# A minibinder against a RusA family endonuclease

Our target is a RusA family crossover junction endodeoxyribonuclease from Gammaproteobacteria, or possibly one domain of it: RHYISSKGTNYRKQVTDYIKQHNLDVKTTSRIKIVITANPPDKRQRDLDNLPKAVFDSLTHAEFWGDDSQIDDMRIRRGEKVAHGSLDIMIWELKNDS

We begin with this 69-residue minibinder: QEPVREYRLRFVPGDGDRPRVRAEITIDDLSSPDEPRSATYSFELDRSFDPEDPDDVAALLAEVLAALR

This is the structural model for those sequences.
């Protein structure tokens, strides 16, 4: 397990080098399952529906995947209230016949 | 369907009253059942974070996903 303290460009280089060394590069063509959990900082009413679009657009722009049409299973949920909020995104590449 | 790779991107506030976000990224390669591989990366960004603000989320993901490429 590796922990990289972030400041400046050094952390990005360390992460990139480690990922390439272990063949953990992204740009997947797999079928995808994704679960987004937003833990709000308070009990005020909030809409969740804009969050998936922001996540999917960001993943597509960064070339993590080709297109959000790769998603077979998606869930957006509001979790427990957490001081100052948190966000948890789980992504699974699913085995397919190719 | 059985997963072959699993990613967890977790964004939490930093300690105290500082406007910081701690990003924790876990990648599990499950394609080789005899040799599963796992890596976790953590770093902090000097910015505020609202998990239900699409612009904050997009900015955080852009920074983090660039580090994974």
């Amino acid at each position: 397990r590796h922990y990289i303290s972030s400041k400046g460009t050094n952390y990005r280089k360390q992460v990139t080098d480690y990922i390439k060394q272990h063949n953990l590069d992204v740009k997947t063509t797999s079928r995808i399952k994704i679960v987004i959990t937003a833990n709000p900082p308070d009990k005020r009413q909030r809409d969740l529906d804009n969050l998936p679009k922001a996540v999917f657009d960001s993943l597509t722009h960064a070339e993590f995947w080709g297109d959000d049409s790769q998603i077979d299973d998606m869930r957006i949920r509001r979790g427990e209230k957490v001081a100052h909020g948190s966000l948890d995104i789980m992504i699974w590449e699913l085995k397919n016949d190719s | 369907q059985e997963p072959v790779r699993e990613y967890r991107l977790r964004f939490v506030p930093g300690d105290g009253d500082r406007p910081r976000v701690r990003a924790e990224i876990t990648i599990d390669d499950l394609s080789s059942p005899d040799e599963p591989r796992s890596a976790t990366y953590s770093f902090e960004l000097d910015r505020s974070f609202d998990p239900e603000d699409p612009d904050d989320v997009a900015a955080l993901l852009a920074e983090v996903l660039a580090a994974l490429r």

Picture the site in three parts. The binder's first strand pairs with the target's last strand, roughly L87 to K95. The binder's helix, and the loop leading into it, lie against a largely nonpolar surface that includes the target's L48, L51, V55 and L59. The binder's third strand meets the target's amino-terminal region, around I4, Y11 and Y18.

All the structures and binding outcomes here are predictions, with no affinity measurements behind them. Each design is made from the running best and compared with it, and every change is to the binder.

## The edges of the binder's sheet

We start with S42G, in the third strand, where the serine makes a backbone hydrogen bond with the target's I4. If S42G is introduced, binding is predicted to stay about the same. The glycine loses that bond and only grazes the target's Y11, which suggests that little depends on this pairing. We keep the starting design.

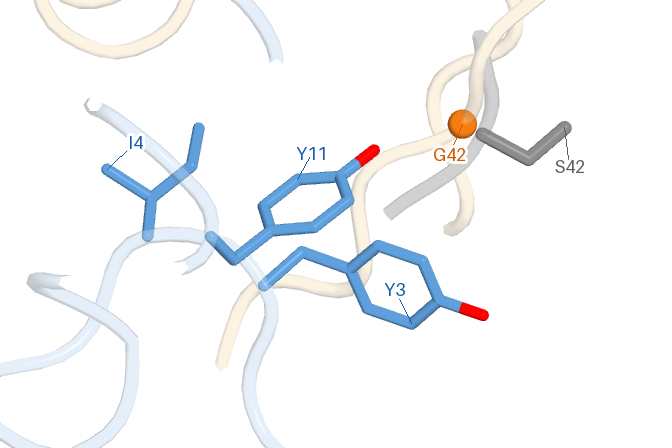
S42G near the target's Y3, I4 and Y11, with the old side chain in gray, the new one in orange and target residues in blue. Dashes in these pictures mark polar contacts in a single prediction; a bond that most other predictions lack is treated as absent in the text.

Now take E2R, at the start of the first strand. The glutamate holds the target's K95 through the backbone alone. The E2R mutant is expected to bind more avidly than the running best. Arginine keeps the backbone bond and reaches the target's D97, packing against it and forming a salt bridge. The likely gain is that a side chain now engages the target's tail, where glutamate offered only a charge of the same sign as D97. We carry E2R forward.

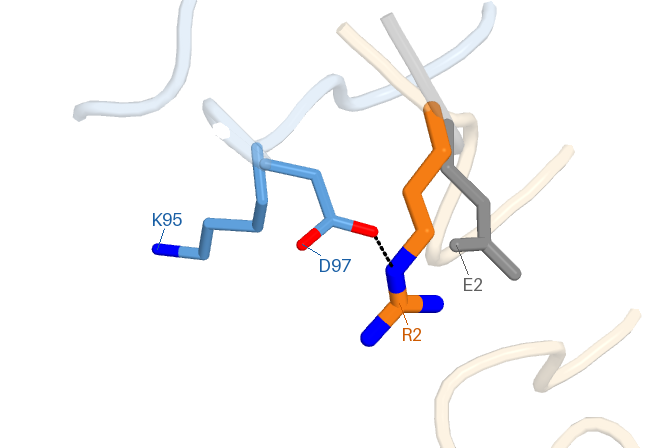
E2R with the target's K95 and D97.

At the other end of that strand, P13 rests on the target's H84 and G85. We pair P13A with A23V, at a second-strand position with no lasting target contact. In this variant, the modelled bond with the target is about as strong as in the running best. Alanine still touches H84 and, having the amide hydrogen that proline lacks, makes a backbone hydrogen bond with G85. The valine finds no steady partner. Neither change is kept.

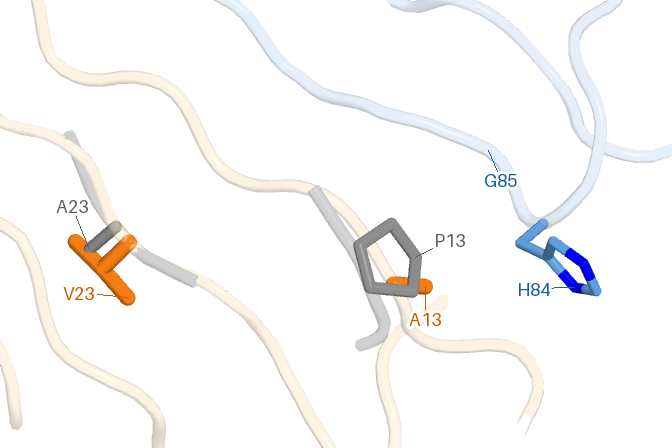
The P13A and A23V design, with the target's H84 and G85.

## The paired strands, the loop and the helix

The next design combines Y7H and E52F. In the first strand, Y7 lies against the target's F64, I91 and E93, with a backbone bond to I91 and a hydrogen bond to E93. In the loop before the helix, E52 forms a salt bridge with the target's R46. If both changes are introduced, binding is predicted to improve.

Histidine preserves most of what tyrosine did, while F52 spreads across the target's A38, N39, P40, R46 and L48. Covering that patch with a ring may be worth more than an exposed salt bridge, though we cannot divide the credit between the changes. Both enter the running best.

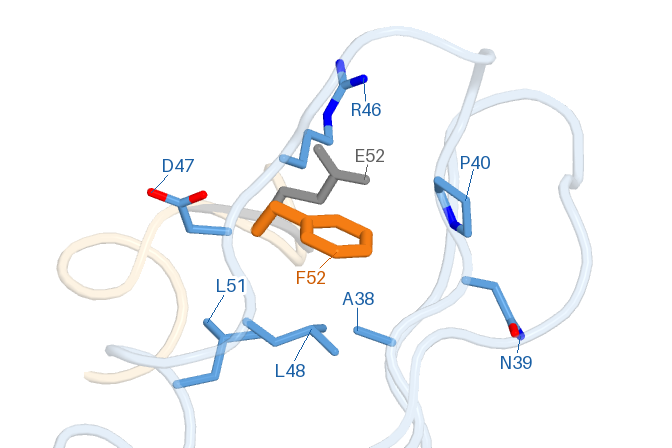
E52F among the target's A38, N39, P40, R46 and L48.

Consider R5Y with L65W. The first strand's R5 has a backbone bond and a salt bridge to the target's E93 and touches its L24, while the helix's L65 sits on the target's L59 and A62. The double mutant should, by prediction, bind much as the running best does. Tyrosine trades the salt bridge for a hydrogen bond to the target's H22, and tryptophan extends to the target's L24 and F64. The binder also shifts its position and gives up contacts elsewhere, so gains and losses may cancel. We keep neither.

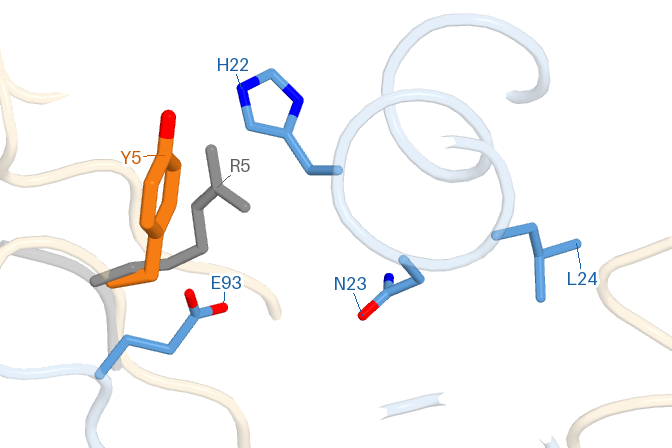
R5Y beside the target's H22, N23, L24 and E93.

Here is P13A alone, again replacing the proline that rests on the target's H84 and G85. In this variant, the computed bond is about as strong as in the running best. The backbone hydrogen bond to G85 reappears, perhaps only making up for the lost packing of the proline ring. Proline stays.

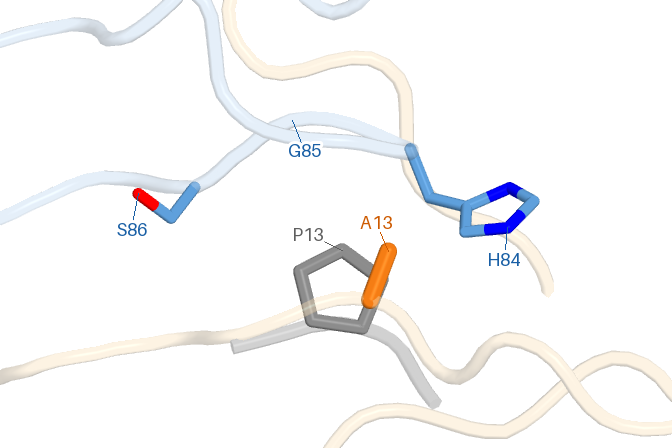
P13A next to the target's H84, G85 and S86.

Next come R2Q and F43Y. The binder's R2 forms its salt bridge with the target's D97, and F43, in the third strand, leans on the target's Y11. If these changes are introduced, binding is expected to weaken. Tyrosine still meets Y11, but glutamine retains only the backbone bond to the target's K95. Losing the side chain's hold on the tail is a plausible cause, although F43Y could contribute. Both are set aside.

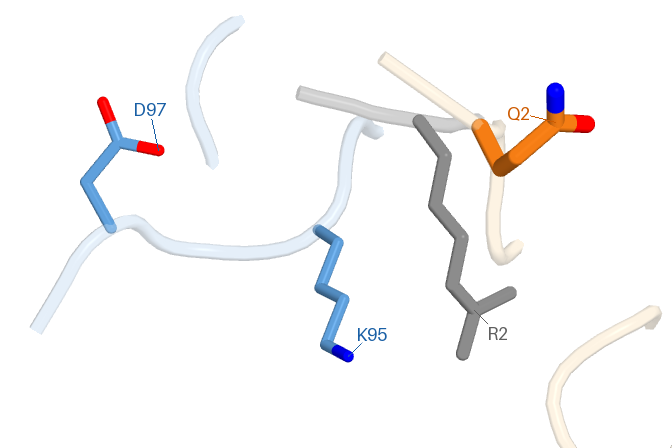
R2Q with the target's K95 and D97.

In the helix, we try A58V, where the alanine only brushes the target's A54 and S58. The A58V mutant is predicted to bind about as avidly as the running best. Valine settles against A54, while the binder's P54 loses touch with the target's L51. There seems to be room for a little more bulk, but no reward, and alanine stays.

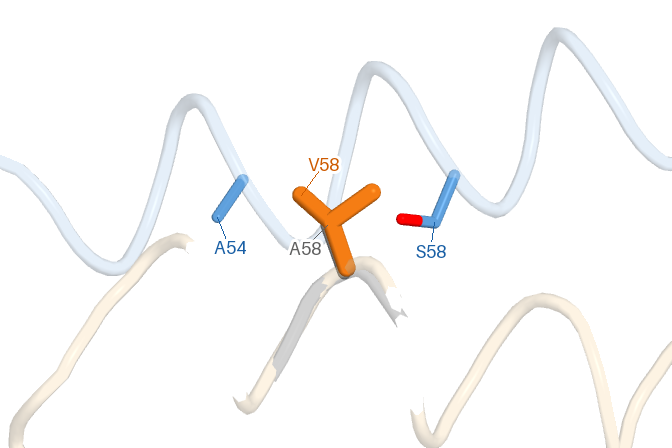
A58V facing the target's A54 and S58.

Now P13A returns with L68Y. The proline lies on the target's H84 and G85, and L68, near the helix's end, touches the target's I19. In this variant, the predicted bond is about as strong as in the running best. Alanine again bonds to the backbone of G85, and tyrosine reaches the target's F64 as well as I19. Packing at the helix's other end loosens, possibly offsetting these additions. Neither change is kept.

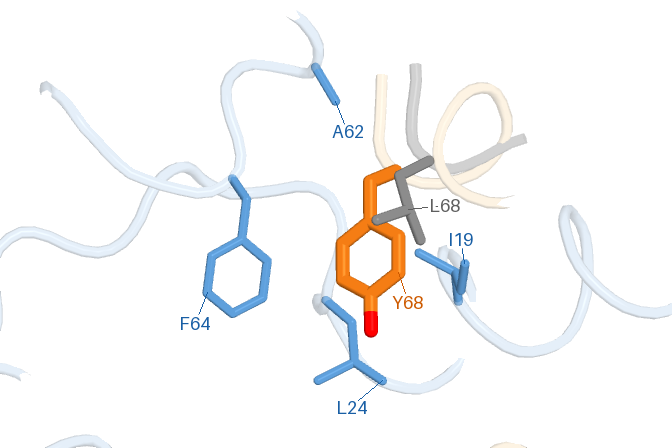
L68Y near the target's I19, L24, A62 and F64.

With F52S, we replace the loop phenylalanine that covers the target's A38, N39, P40, R46 and L48. If F52S is introduced, modelled binding weakens. Serine makes a hydrogen bond to R46 but leaves the rest of the patch uncovered. This single change gives us direct evidence for the ring: broad packing apparently serves this spot better than a small polar contact, just as we suspect from the glutamate. F52 stays.

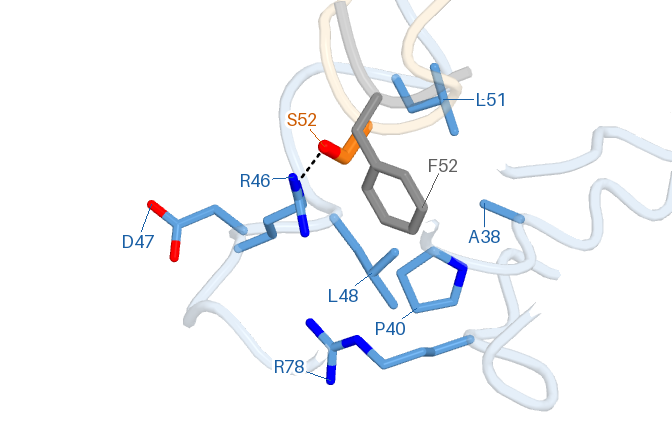
F52S amid the target's A38, P40, R46, L48 and R78.

## Both sides of the binder's sheet

We turn to R5N with S42A. The arginine has its salt bridge to the target's E93 and touches its L24, while the serine touches the target's Y3 and bonds to the backbone of its I4. This mutant is expected to bind less avidly than the running best.

Asparagine hydrogen-bonds to E93, and alanine keeps Y3 but loses the I4 bond. Yet we have seen both the salt bridge and that bond disappear without penalty, so these local contacts do not explain the result. The binder's R2 also loses its bridge to the target's D97, which may matter. We discard both changes.

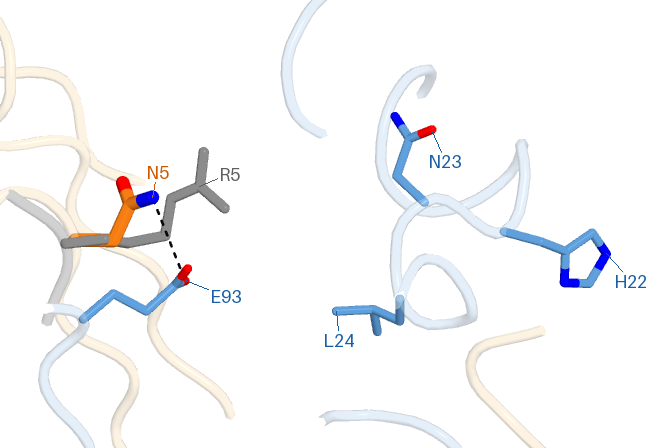
R5N beside the target's H22, N23, L24 and E93.

The following design joins L9Q and L45G. In the first strand, L9 pairs through its backbone with the target's I89, and in the third, L45 just skims the target's S6 and Y11. In this variant, the predicted bond is far weaker than in the running best.

Glutamine keeps the backbone bond, glycine has no steady contact, and the binder's R8 loses its salt bridge to the target's D88. Those differences look small for such a drop. A polar amide may be badly placed near the target's I89 and I91, or losing both leucines may undermine the binder's own core. We cannot separate these possibilities, and keep neither change.

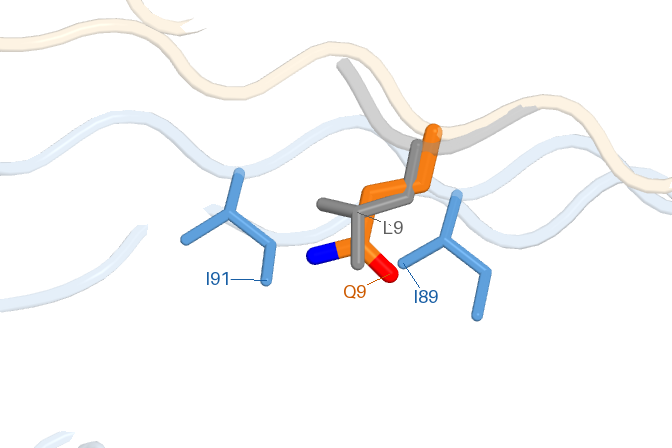
L9Q near the target's I89 and I91.

Now we pair L9F with Y41R. Again L9 offers only its backbone bond to the target's I89, while Y41, in the third strand, lies across the target's H2, I4, V15 and Y18. If both changes are introduced, binding is predicted to improve.

Phenylalanine keeps the backbone bond and packs against the target's F64 and I91. Arginine makes no steady contact, and the binder's S42 lets go of the target's I4. Filling nonpolar space beside the paired strands is the likelier benefit, though neither change is tested alone. Both go into the running best.

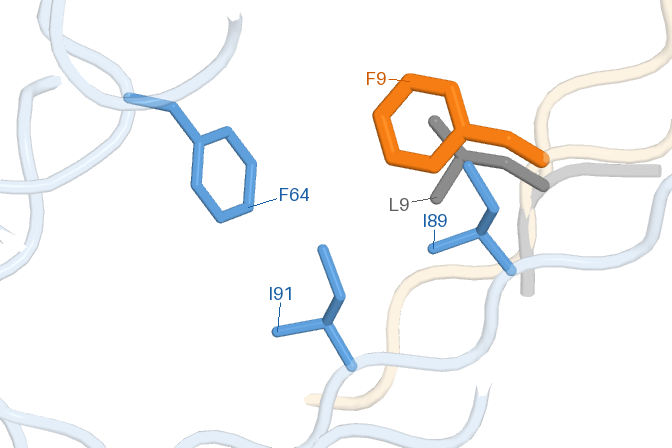
L9F with the target's F64, I89 and I91.

## The helix face and the start of the first strand

Back in the helix, we try A58S. In the current model, the alanine's backbone makes a hydrogen bond to the target's S58. The A58S mutant should bind about as the running best does, according to the prediction. The new serine only lightly meets the target's A54 and S58. As with valine, this position seems indifferent to a modest substitution, and we retain alanine.

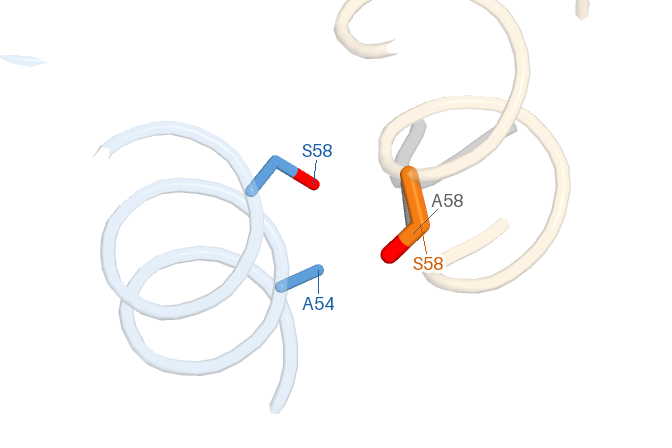
A58S opposite the target's A54 and S58.

At the binder's tip comes Q1R. The glutamine hydrogen-bonds to the target's D72 and N96 and rests on its L94. In the Q1R variant, the computed bond is about as strong as in the running best. Arginine keeps L94 and forms a salt bridge with D72, but also approaches the target's R31. Attraction and repulsion may balance, and glutamine stays.

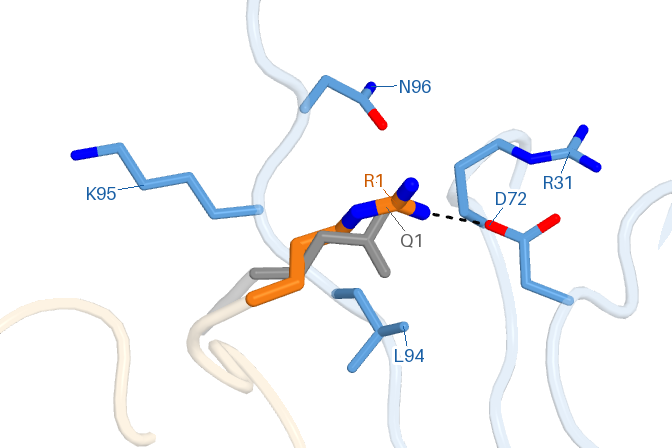
Q1R among the target's R31, D72, L94, K95 and N96.

Then we have R5Q, replacing the arginine that forms a salt bridge with the target's E93. If R5Q is introduced, binding is expected to stay about the same. Glutamine keeps the backbone bond and the packing, and hydrogen-bonds to E93. Charge therefore appears dispensable here, although the running best keeps its arginine.

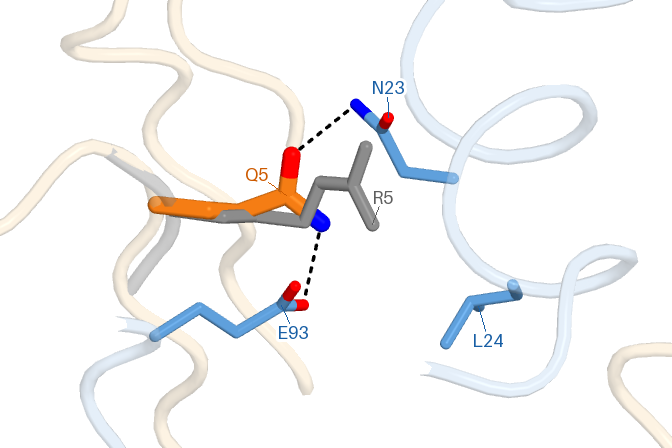
R5Q near the target's N23, L24 and E93.

Consider R2F, at the arginine that pairs with the backbone of the target's K95 and bridges to its D97. The R2F mutant is predicted to bind about as avidly as the running best. Phenylalanine keeps the backbone bond and lies along the target's K95, N96 and D97. Packing can apparently stand in for the salt bridge: arginine and phenylalanine both engage this tail, whereas glutamate and glutamine do not. We keep arginine.

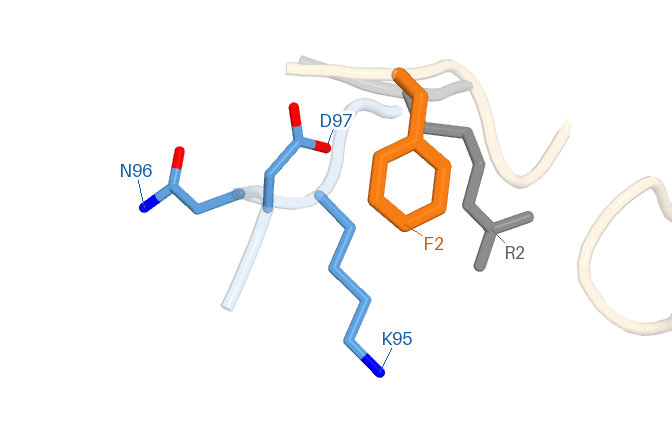
R2F with the target's K95, N96 and D97.

## What this target asks of a binder

The best design overall carries E2R, Y7H, L9F, Y41R and E52F. It is predicted to bind far better than the starting design, with a confidently modelled interface.

Its sequence is: QRPVREHRFRFVPGDGDRPRVRAEITIDDLSSPDEPRSATRSFELDRSFDPFDPDDVAALLAEVLAALR

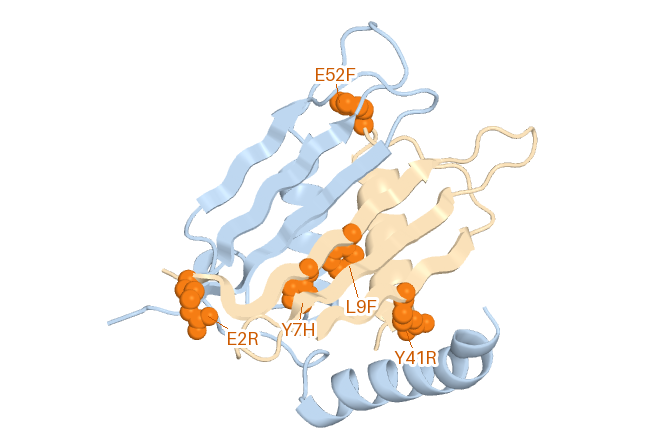
The final complex, with the target in pale blue, the binder in pale orange and the side chains that differ from the start as orange spheres.

The predictions favor a binder whose first strand pairs with the target's L87 to K95. Along that strand, position 2 needs a side chain that engages the target's tail, through either a salt bridge or aromatic packing. Rings at positions 7 and 9 suit the target's F64 and I91, though each arrives with a second change. In the loop, position 52 favors a large nonpolar ring over the target's A38, P40, R46 and L48. In the helix, the binder's L61 and L65 maintain nonpolar contact with the target's V55, I89, L59 and A62.

Binder positions 1, 13 and 58 tolerate the substitutions tried, position 5 accepts glutamine, and the third strand's hold on the target's I4 seems expendable. The predictions argue against a small polar residue at 52, against glutamate at 2, and most strongly against combining a polar residue at 9 with glycine at 45. The pairs R2Q with F43Y and R5N with S42A are also disfavored. Elsewhere, an added hydrogen bond or a bigger side chain often leaves predicted binding unchanged, so each new contact must be weighed against what it displaces.